User: A phenylalanine sits second from the end of my target, a bacterial Fis family transcriptional regulator, on the strand where a 65-residue minibinder is meant to dock.

Target: MSLKNQHIGSDFDHFLEEEGILAQAQAKAVAKVVAWELKKFQTEQSITKVALAKALQTSRSGLDRLLDPQDTKVTLSSLAKVAQVMGKRMEIRFI

Starting binder: MKKRIEVAFYEAPPEFIVHHIIKDPEKRRKFIEKIIEELKKRGYGKEIIVIVRPDGSVTIIAKPN

How do they fit together?

Expert: Every structure and binding effect here is computed, with no binder made or measured. That phenylalanine is the target's Phe94. Its strand, Arg89 to Ile95, pairs with two binder strands through backbone hydrogen bonds. The binder's Phe9 reaches between target helices, while the binder's helix meets the target's Leu76, Ser77 and Ala80.

User: Taking this binder as the current lead, what if phenylalanine 31 goes to glycine and glutamate 38 to tyrosine?

Expert: These helix residues touch the target's Phe94 and Leu76, respectively. Predicted affinity falls, and the mutant cannot be placed reliably. Glycine may both remove an aromatic contact and loosen the helix, but its effect is not separated from tyrosine's.

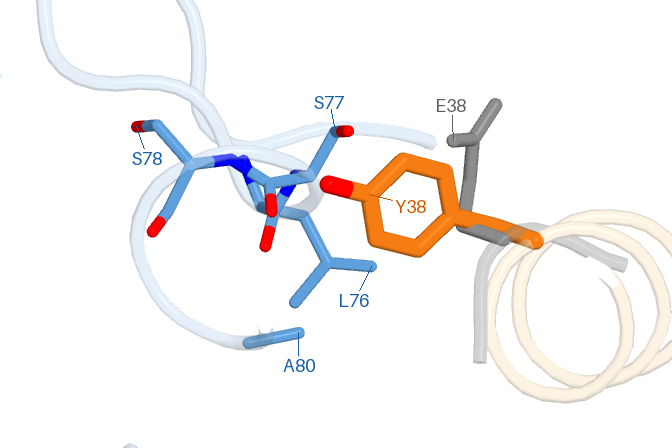
Glutamate 38 to tyrosine, overlaid on the lead's pose near target Leu76, with the old side chain gray, the new orange and target residues blue. The close-ups each come from a single predicted structure, whose polar contacts are dashed; some don't hold up in repeat predictions, and the text doesn't count them.

User: What about proline 14 to asparagine with glutamate 15 to methionine?

Expert: In this binder loop, Pro14 rests against the target's Gly87, and Glu15 pairs backbones with its Met90. Predicted binding is far weaker, with no dependable pose. Losing proline's rigidity might disorganize the approach to the binder's second strand.

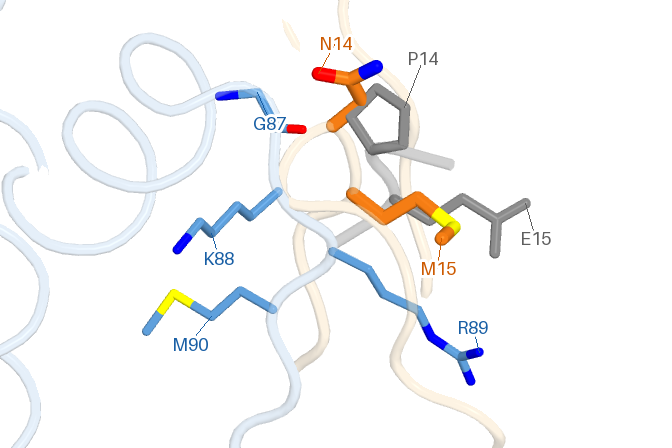
Proline 14 to asparagine and glutamate 15 to methionine, overlaid on the lead's pose beside target Gly87 to Met90.

User: And proline 14 to tyrosine with tyrosine 44 to methionine?

Expert: Besides Pro14's contact with target Gly87, this involves Tyr44, which touches target Ala80 and Gln84 and hydrogen-bonds to the Ala80 backbone. The pair is predicted to be very damaging. The new contacts are uncertain, though methionine lacks tyrosine's hydroxyl and the loop again loses a proline.

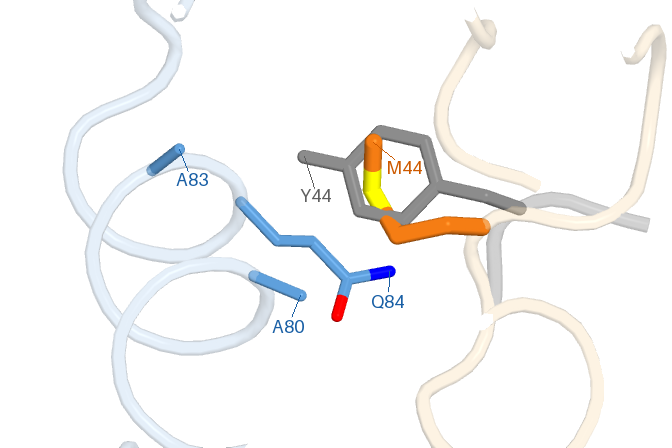
Tyrosine 44 to methionine, superimposed on the lead near target Ala80 and Gln84.

User: How about glutamate 11 to aspartate, glutamate 15 to proline and phenylalanine 31 to leucine?

Expert: Glu11 forms a salt bridge with target Lys88, Glu15 pairs with target Met90, and Phe31 meets target Phe94. Predicted affinity falls sharply, and no clear pose emerges. Proline has no backbone NH and could disturb the pairing, although the other replacements may contribute.

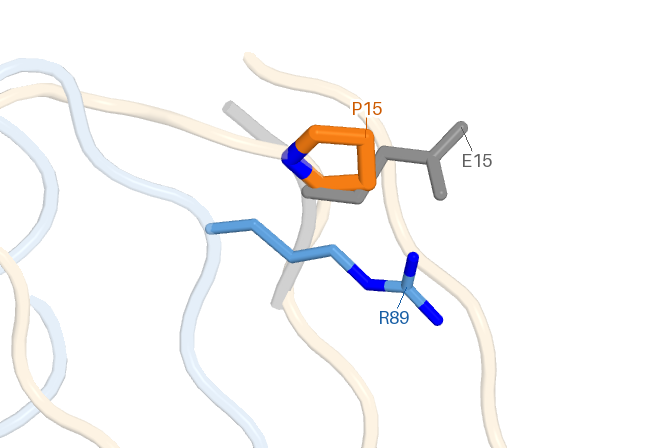
Glutamate 15 to proline, superimposed on the lead beside target Arg89.

User: Suppose glutamate 6 goes to phenylalanine, valine 7 to isoleucine and glutamate 11 to leucine?

Expert: Glu6 pairs with target Arg93, Val7 nestles against target Val30, Met90 and Ile92, and Glu11 bridges to target Lys88. This mutant is predicted to impair binding severely. Without a trustworthy pose, crowding at position 7 and the missing charge at 11 remain guesses.

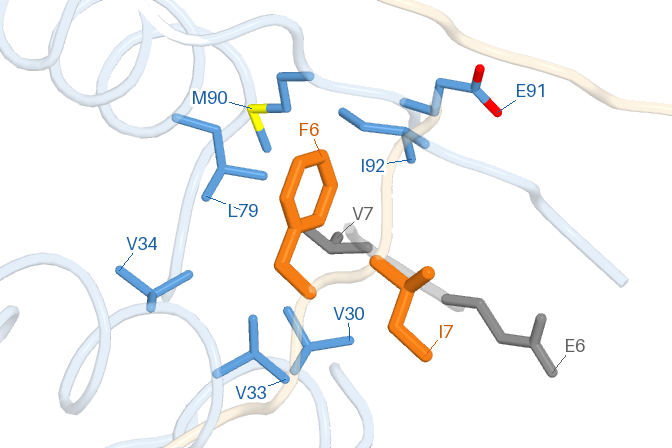
Glutamate 6 to phenylalanine and valine 7 to isoleucine, overlaid on the lead near target Val30, Met90 and Ile92.

User: What of arginine 4 to lysine, glutamate 6 to valine and isoleucine 35 to valine?

Expert: Arg4 and Glu6 pair with the target strand and touch its Ile95, whereas Ile35 has no consistent target partner. Predicted binding is weaker. The placement is unreliable, so contacts cannot explain the loss.

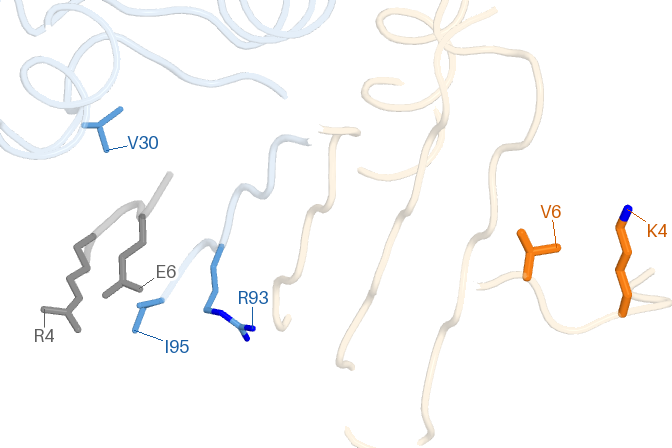
Arginine 4 to lysine and glutamate 6 to valine, superimposed on the lead near target Arg93 and Ile95.

User: Tyrosine 10 to asparagine, together with lysine 34 to histidine?

Expert: Tyr10 lies across target Arg89 and Glu91, while Lys34 makes no lasting contact. The replacements are predicted to diminish binding. The pose is doubtful, but asparagine probably covers less surface and suits a strand less well than tyrosine.

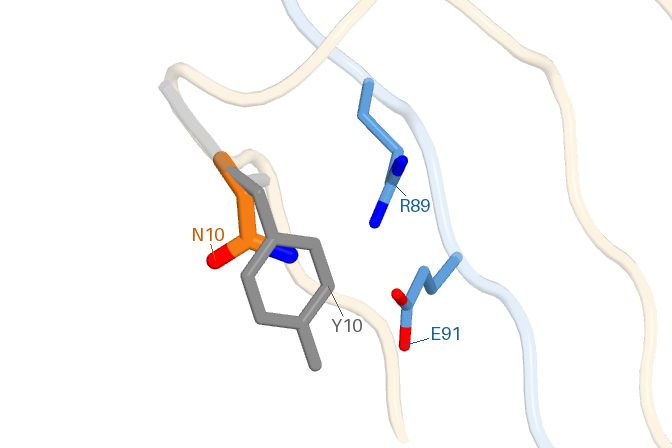
Tyrosine 10 to asparagine beside target Arg89 and Glu91.

User: What happens with arginine 4 to aspartate and proline 14 to alanine?

Expert: The originals touch target Ile95 and Gly87, respectively. Predicted affinity falls steeply, leaving the arrangement unresolved. Every mutant lacking Pro14 fares badly, suggesting that loop shape matters, but each also carries another replacement.

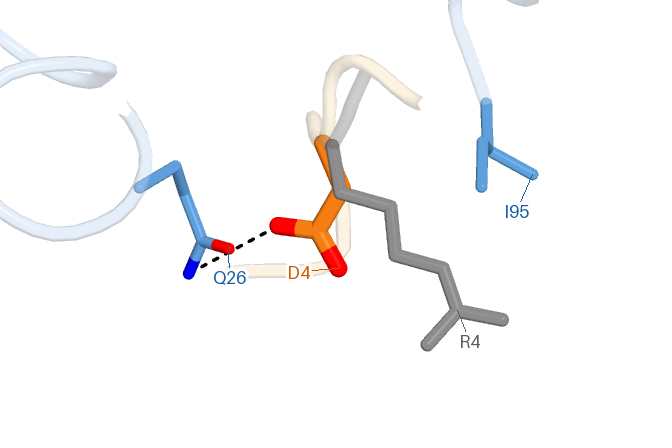
Arginine 4 to aspartate near target Gln26 and Ile95.

User: And phenylalanine 9 to tryptophan with arginine 42 to glutamine?

Expert: Phe9 fills a largely hydrophobic target pocket that includes Val33, Val82, Met86 and Met90. Arg42 hydrogen-bonds to target Ser77 and touches its Ala80. The combination is predicted to be damaging. Tryptophan may be too bulky for the pocket, though there is no secure pose to confirm it.

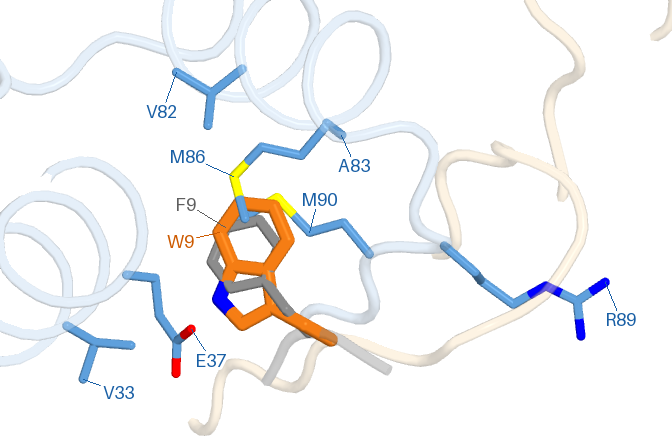
Phenylalanine 9 to tryptophan among target Val33, Val82, Met86 and Met90.

User: What does arginine 42 to asparagine do alone?

Expert: Arg42 reaches from the binder's helix to target Ser77 and Ala80. Predicted affinity rises, making this mutant the current lead. Asn42 keeps those contacts, including the Ser77 hydrogen bond, and adds a backbone hydrogen bond to target Gln84. A compact polar residue may fit more easily against this target helix.

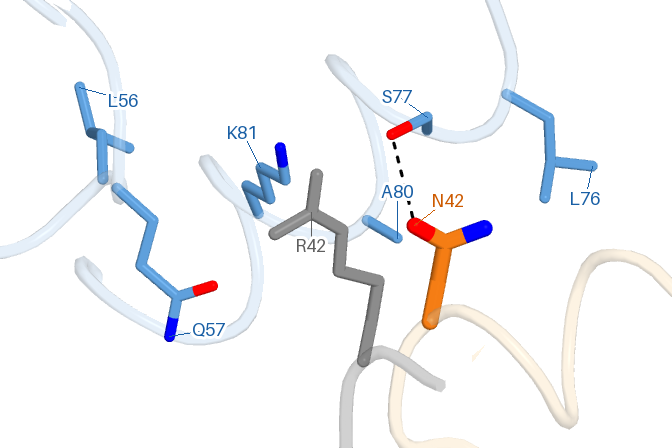
Arginine 42 to asparagine beside target Ser77 and Ala80.

User: Next, lysine 2 to proline, isoleucine 5 to valine and histidine 19 to tyrosine?

Expert: Lys2 grazes target Ile95, and Ile5 touches target Ile21, Ile92 and Phe94. His19 pairs with the target strand and leans on its Arg93. The set is predicted to improve binding and is carried forward. Pro2 brushes target Gln26, Val5 meets target Val30 and Phe94, and Tyr19 also reaches target Ile95. The binder's Tyr10 gains a hydrogen bond to target Glu91. The strands may sit more snugly, but no single replacement can be credited.

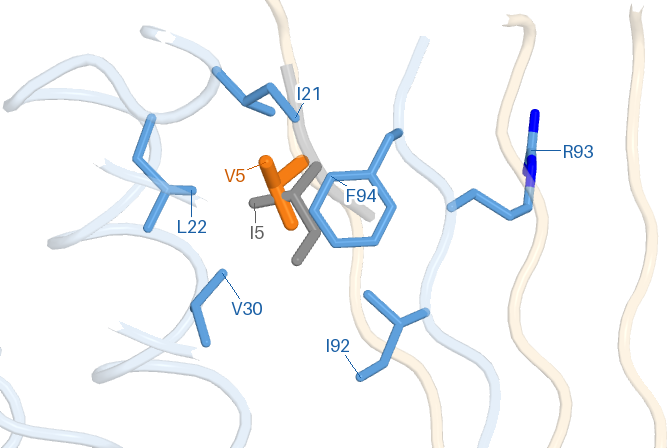
Isoleucine 5 to valine among target Ile21, Val30, Ile92 and Phe94.

User: How does valine 7 to asparagine with valine 18 to tryptophan fare?

Expert: Val7 contacts target Val30, Met90 and Ile92, and Val18 contacts target Phe94. Predicted binding is much weaker, and the docking is uncertain. Burying a polar amide among hydrophobic groups could be costly, as could squeezing in tryptophan.

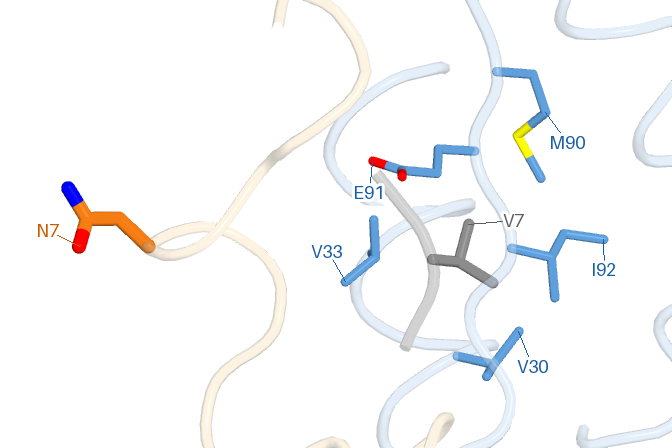
Valine 7 to asparagine, overlaid on the lead's pose among target Val30, Met90 and Ile92.

User: Methionine 1 to glycine with glutamate 11 to aspartate?

Expert: Met1 has no regular target partner, and Glu11 lies against target Lys88 in a salt bridge. The pair is predicted to be advantageous and joins the current lead. Gly1 skims target Glu19, while Asp11 keeps the bridge without the packing, which hardly explains the gain. Aspartate's presence here suggests it is not the main trouble in the earlier mutant containing it.

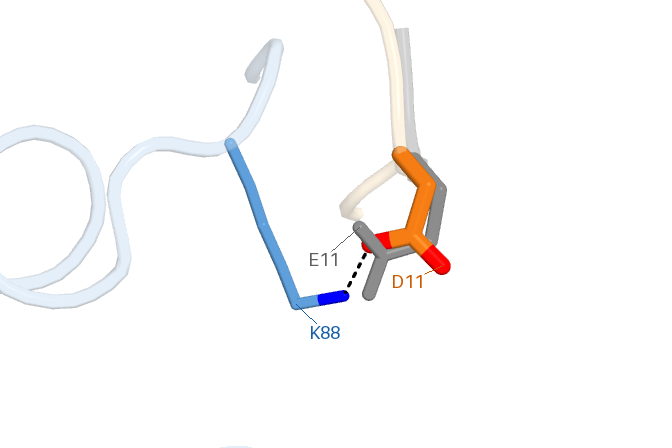
Glutamate 11 to aspartate beside target Lys88.

User: What about lysine 3 to arginine and glutamate 6 to glycine?

Expert: Lys3 pairs with target Ile95. Glu6 touches that residue too, and makes backbone and ionic bonds to target Arg93. Predicted affinity is about the same, so the lead stays. Arg3 only brushes target Glu19 and Ile95, and Gly6 keeps just the backbone pairing, which may be what matters at position 6.

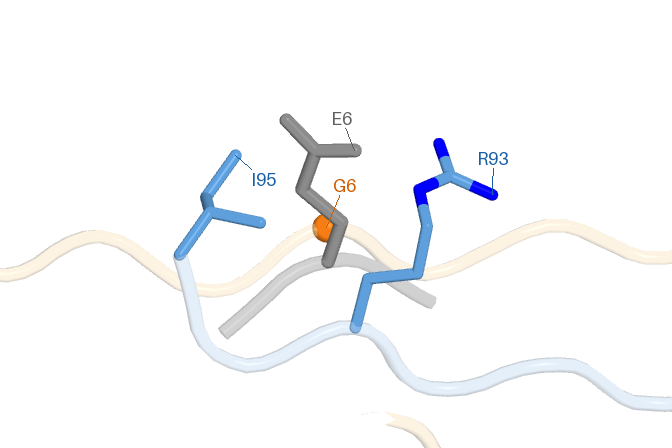
Glutamate 6 to glycine near target Arg93 and Ile95.

User: And histidine 20 to isoleucine?

Expert: His20 rests on target Phe94. The replacement is predicted to be tolerated, without displacing the lead. Ile20 keeps that contact and adds target Ile21. Elsewhere, binder Val7 and Lys34 gain contacts while Phe31 leaves target Phe94, so gains and losses may cancel.

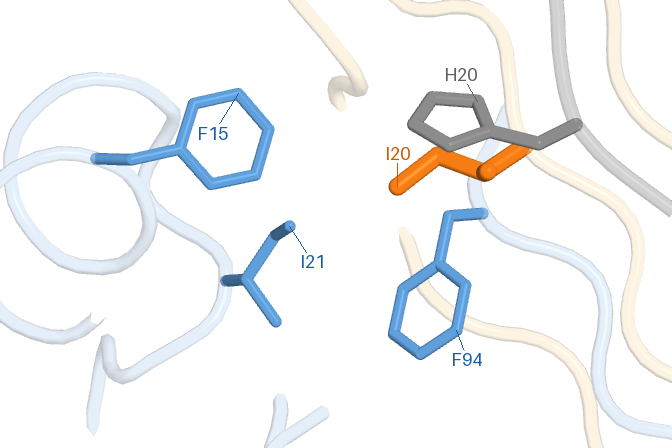
Histidine 20 to isoleucine among target Phe15, Ile21 and Phe94.

User: What follows from tyrosine 19 to aspartate with isoleucine 35 to glutamine?

Expert: In the current lead, Tyr19 lies on target Arg93 and Ile35 on target Phe12. This mutant is predicted to diminish binding greatly. Asp19 keeps the strand pairing and the Arg93 contact but brings negative charge near target Glu91. Gln35 loses Phe12 and only grazes target Phe15. Repulsion and lost hydrophobic packing are both plausible causes.

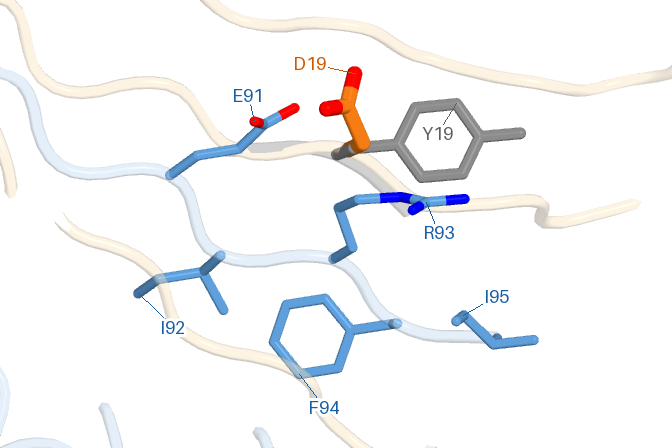
Tyrosine 19 to aspartate beside target Glu91 and Arg93.

User: How about alanine 8 to histidine?

Expert: Ala8 pairs backbones with target Glu91. Predicted binding is essentially unchanged, and alanine stays. His8 preserves the pairing, which seems to need no particular side chain, although some contacts elsewhere disappear, including binder Glu6's salt bridge to target Arg93.

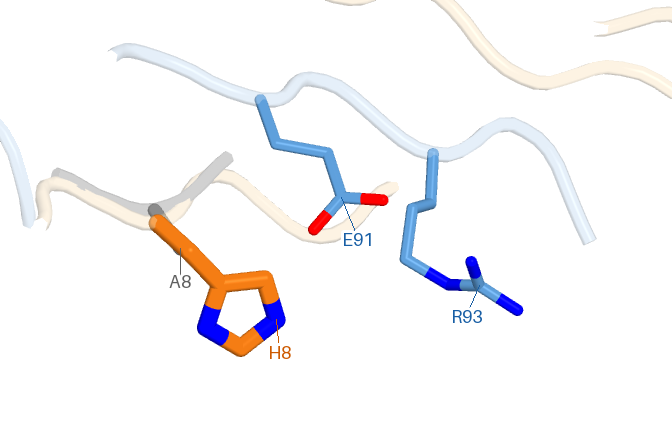
Alanine 8 to histidine near target Glu91 and Arg93.

User: Arginine 4 to asparagine?

Expert: Arg4 now touches target Gln26 and pairs with target Ile95. Predicted affinity holds level, so the lead is kept. Asn4 retains the pairing but not the Gln26 contact, suggesting that the long side chain adds little.

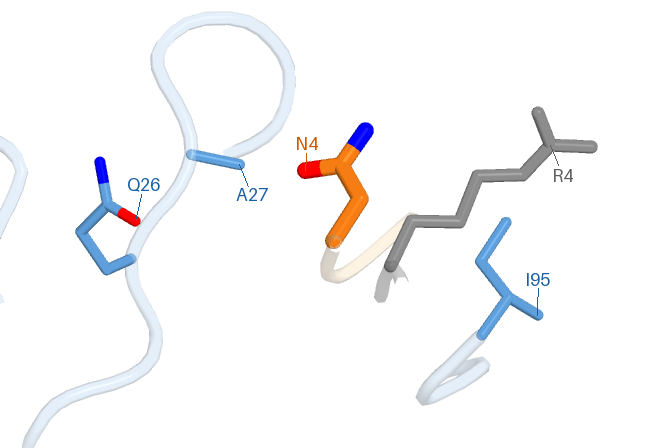
Arginine 4 to asparagine near target Gln26, Ala27 and Ile95.

User: And lysine 41 to serine?

Expert: Lys41, on the binder's helix, has no persistent contact with the target. The replacement is predicted to be neutral and is not adopted. Serine finds no partner either, probably because this position lies outside the interface.

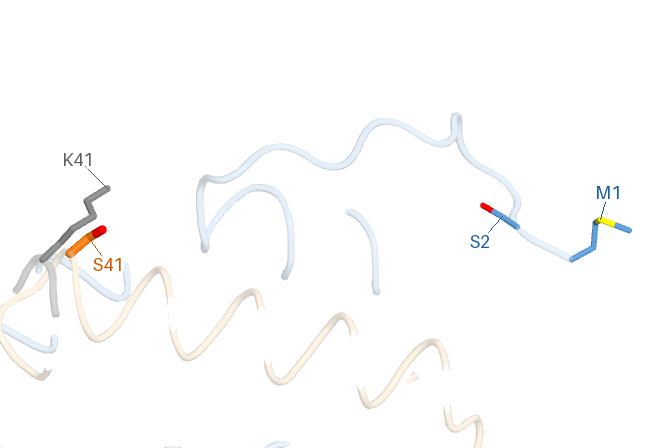
Lysine 41 to serine, with target Met1 and Ser2.

User: Which design comes out best overall?

Expert: The current lead, whose sequence is: GPKRVEVAFYDAPPEFIVYHIIKDPEKRRKFIEKIIEELKKNGYGKEIIVIVRPDGSVTIIAKPN

It carries methionine 1 to glycine, lysine 2 to proline, isoleucine 5 to valine, glutamate 11 to aspartate, histidine 19 to tyrosine and arginine 42 to asparagine. Its predicted binding is far stronger than the starting binder's, and its interface is modelled with confidence.

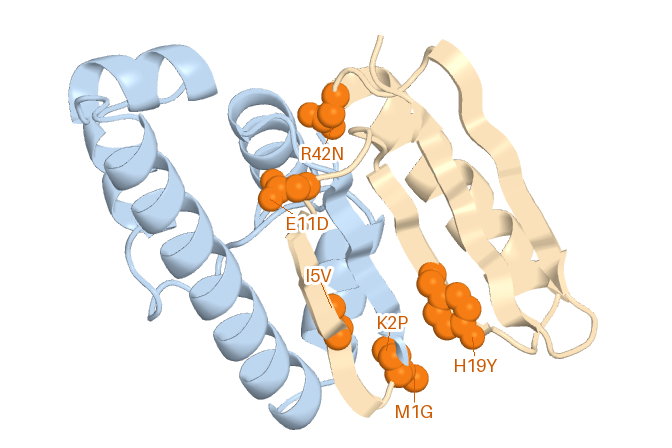
The final complex, with the target pale blue, the binder pale orange and side chains that differ from the start as orange spheres.

User: So what does this target want from a binder?

Expert: The predictions favor two binder strands pairing with the target's Arg89 to Ile95, backed by hydrophobic side chains of the right size. On the binder, that means valines at 5 and 7 against target Val30, Phe9 in the pocket between helices, Phe16 against target Leu76 and Met90, and Val18 and Phe31 around target Phe94. They also favor tyrosines at binder positions 10 and 19 lying over the target's long charged side chains, an acid at 11 facing target Lys88, and a compact polar asparagine at 42, the only gain traced to a single replacement. Binder positions 3, 4, 6, 8, 20 and 41 each accept at least one alternative.

The predictions argue against losing Pro14, placing proline at 15, shrinking Phe31, adding bulk at 9 or 18, making 7 or 35 polar, and putting an acid at 19 near target Glu91. These cautions are inferences, since each comes from mutants with several replacements.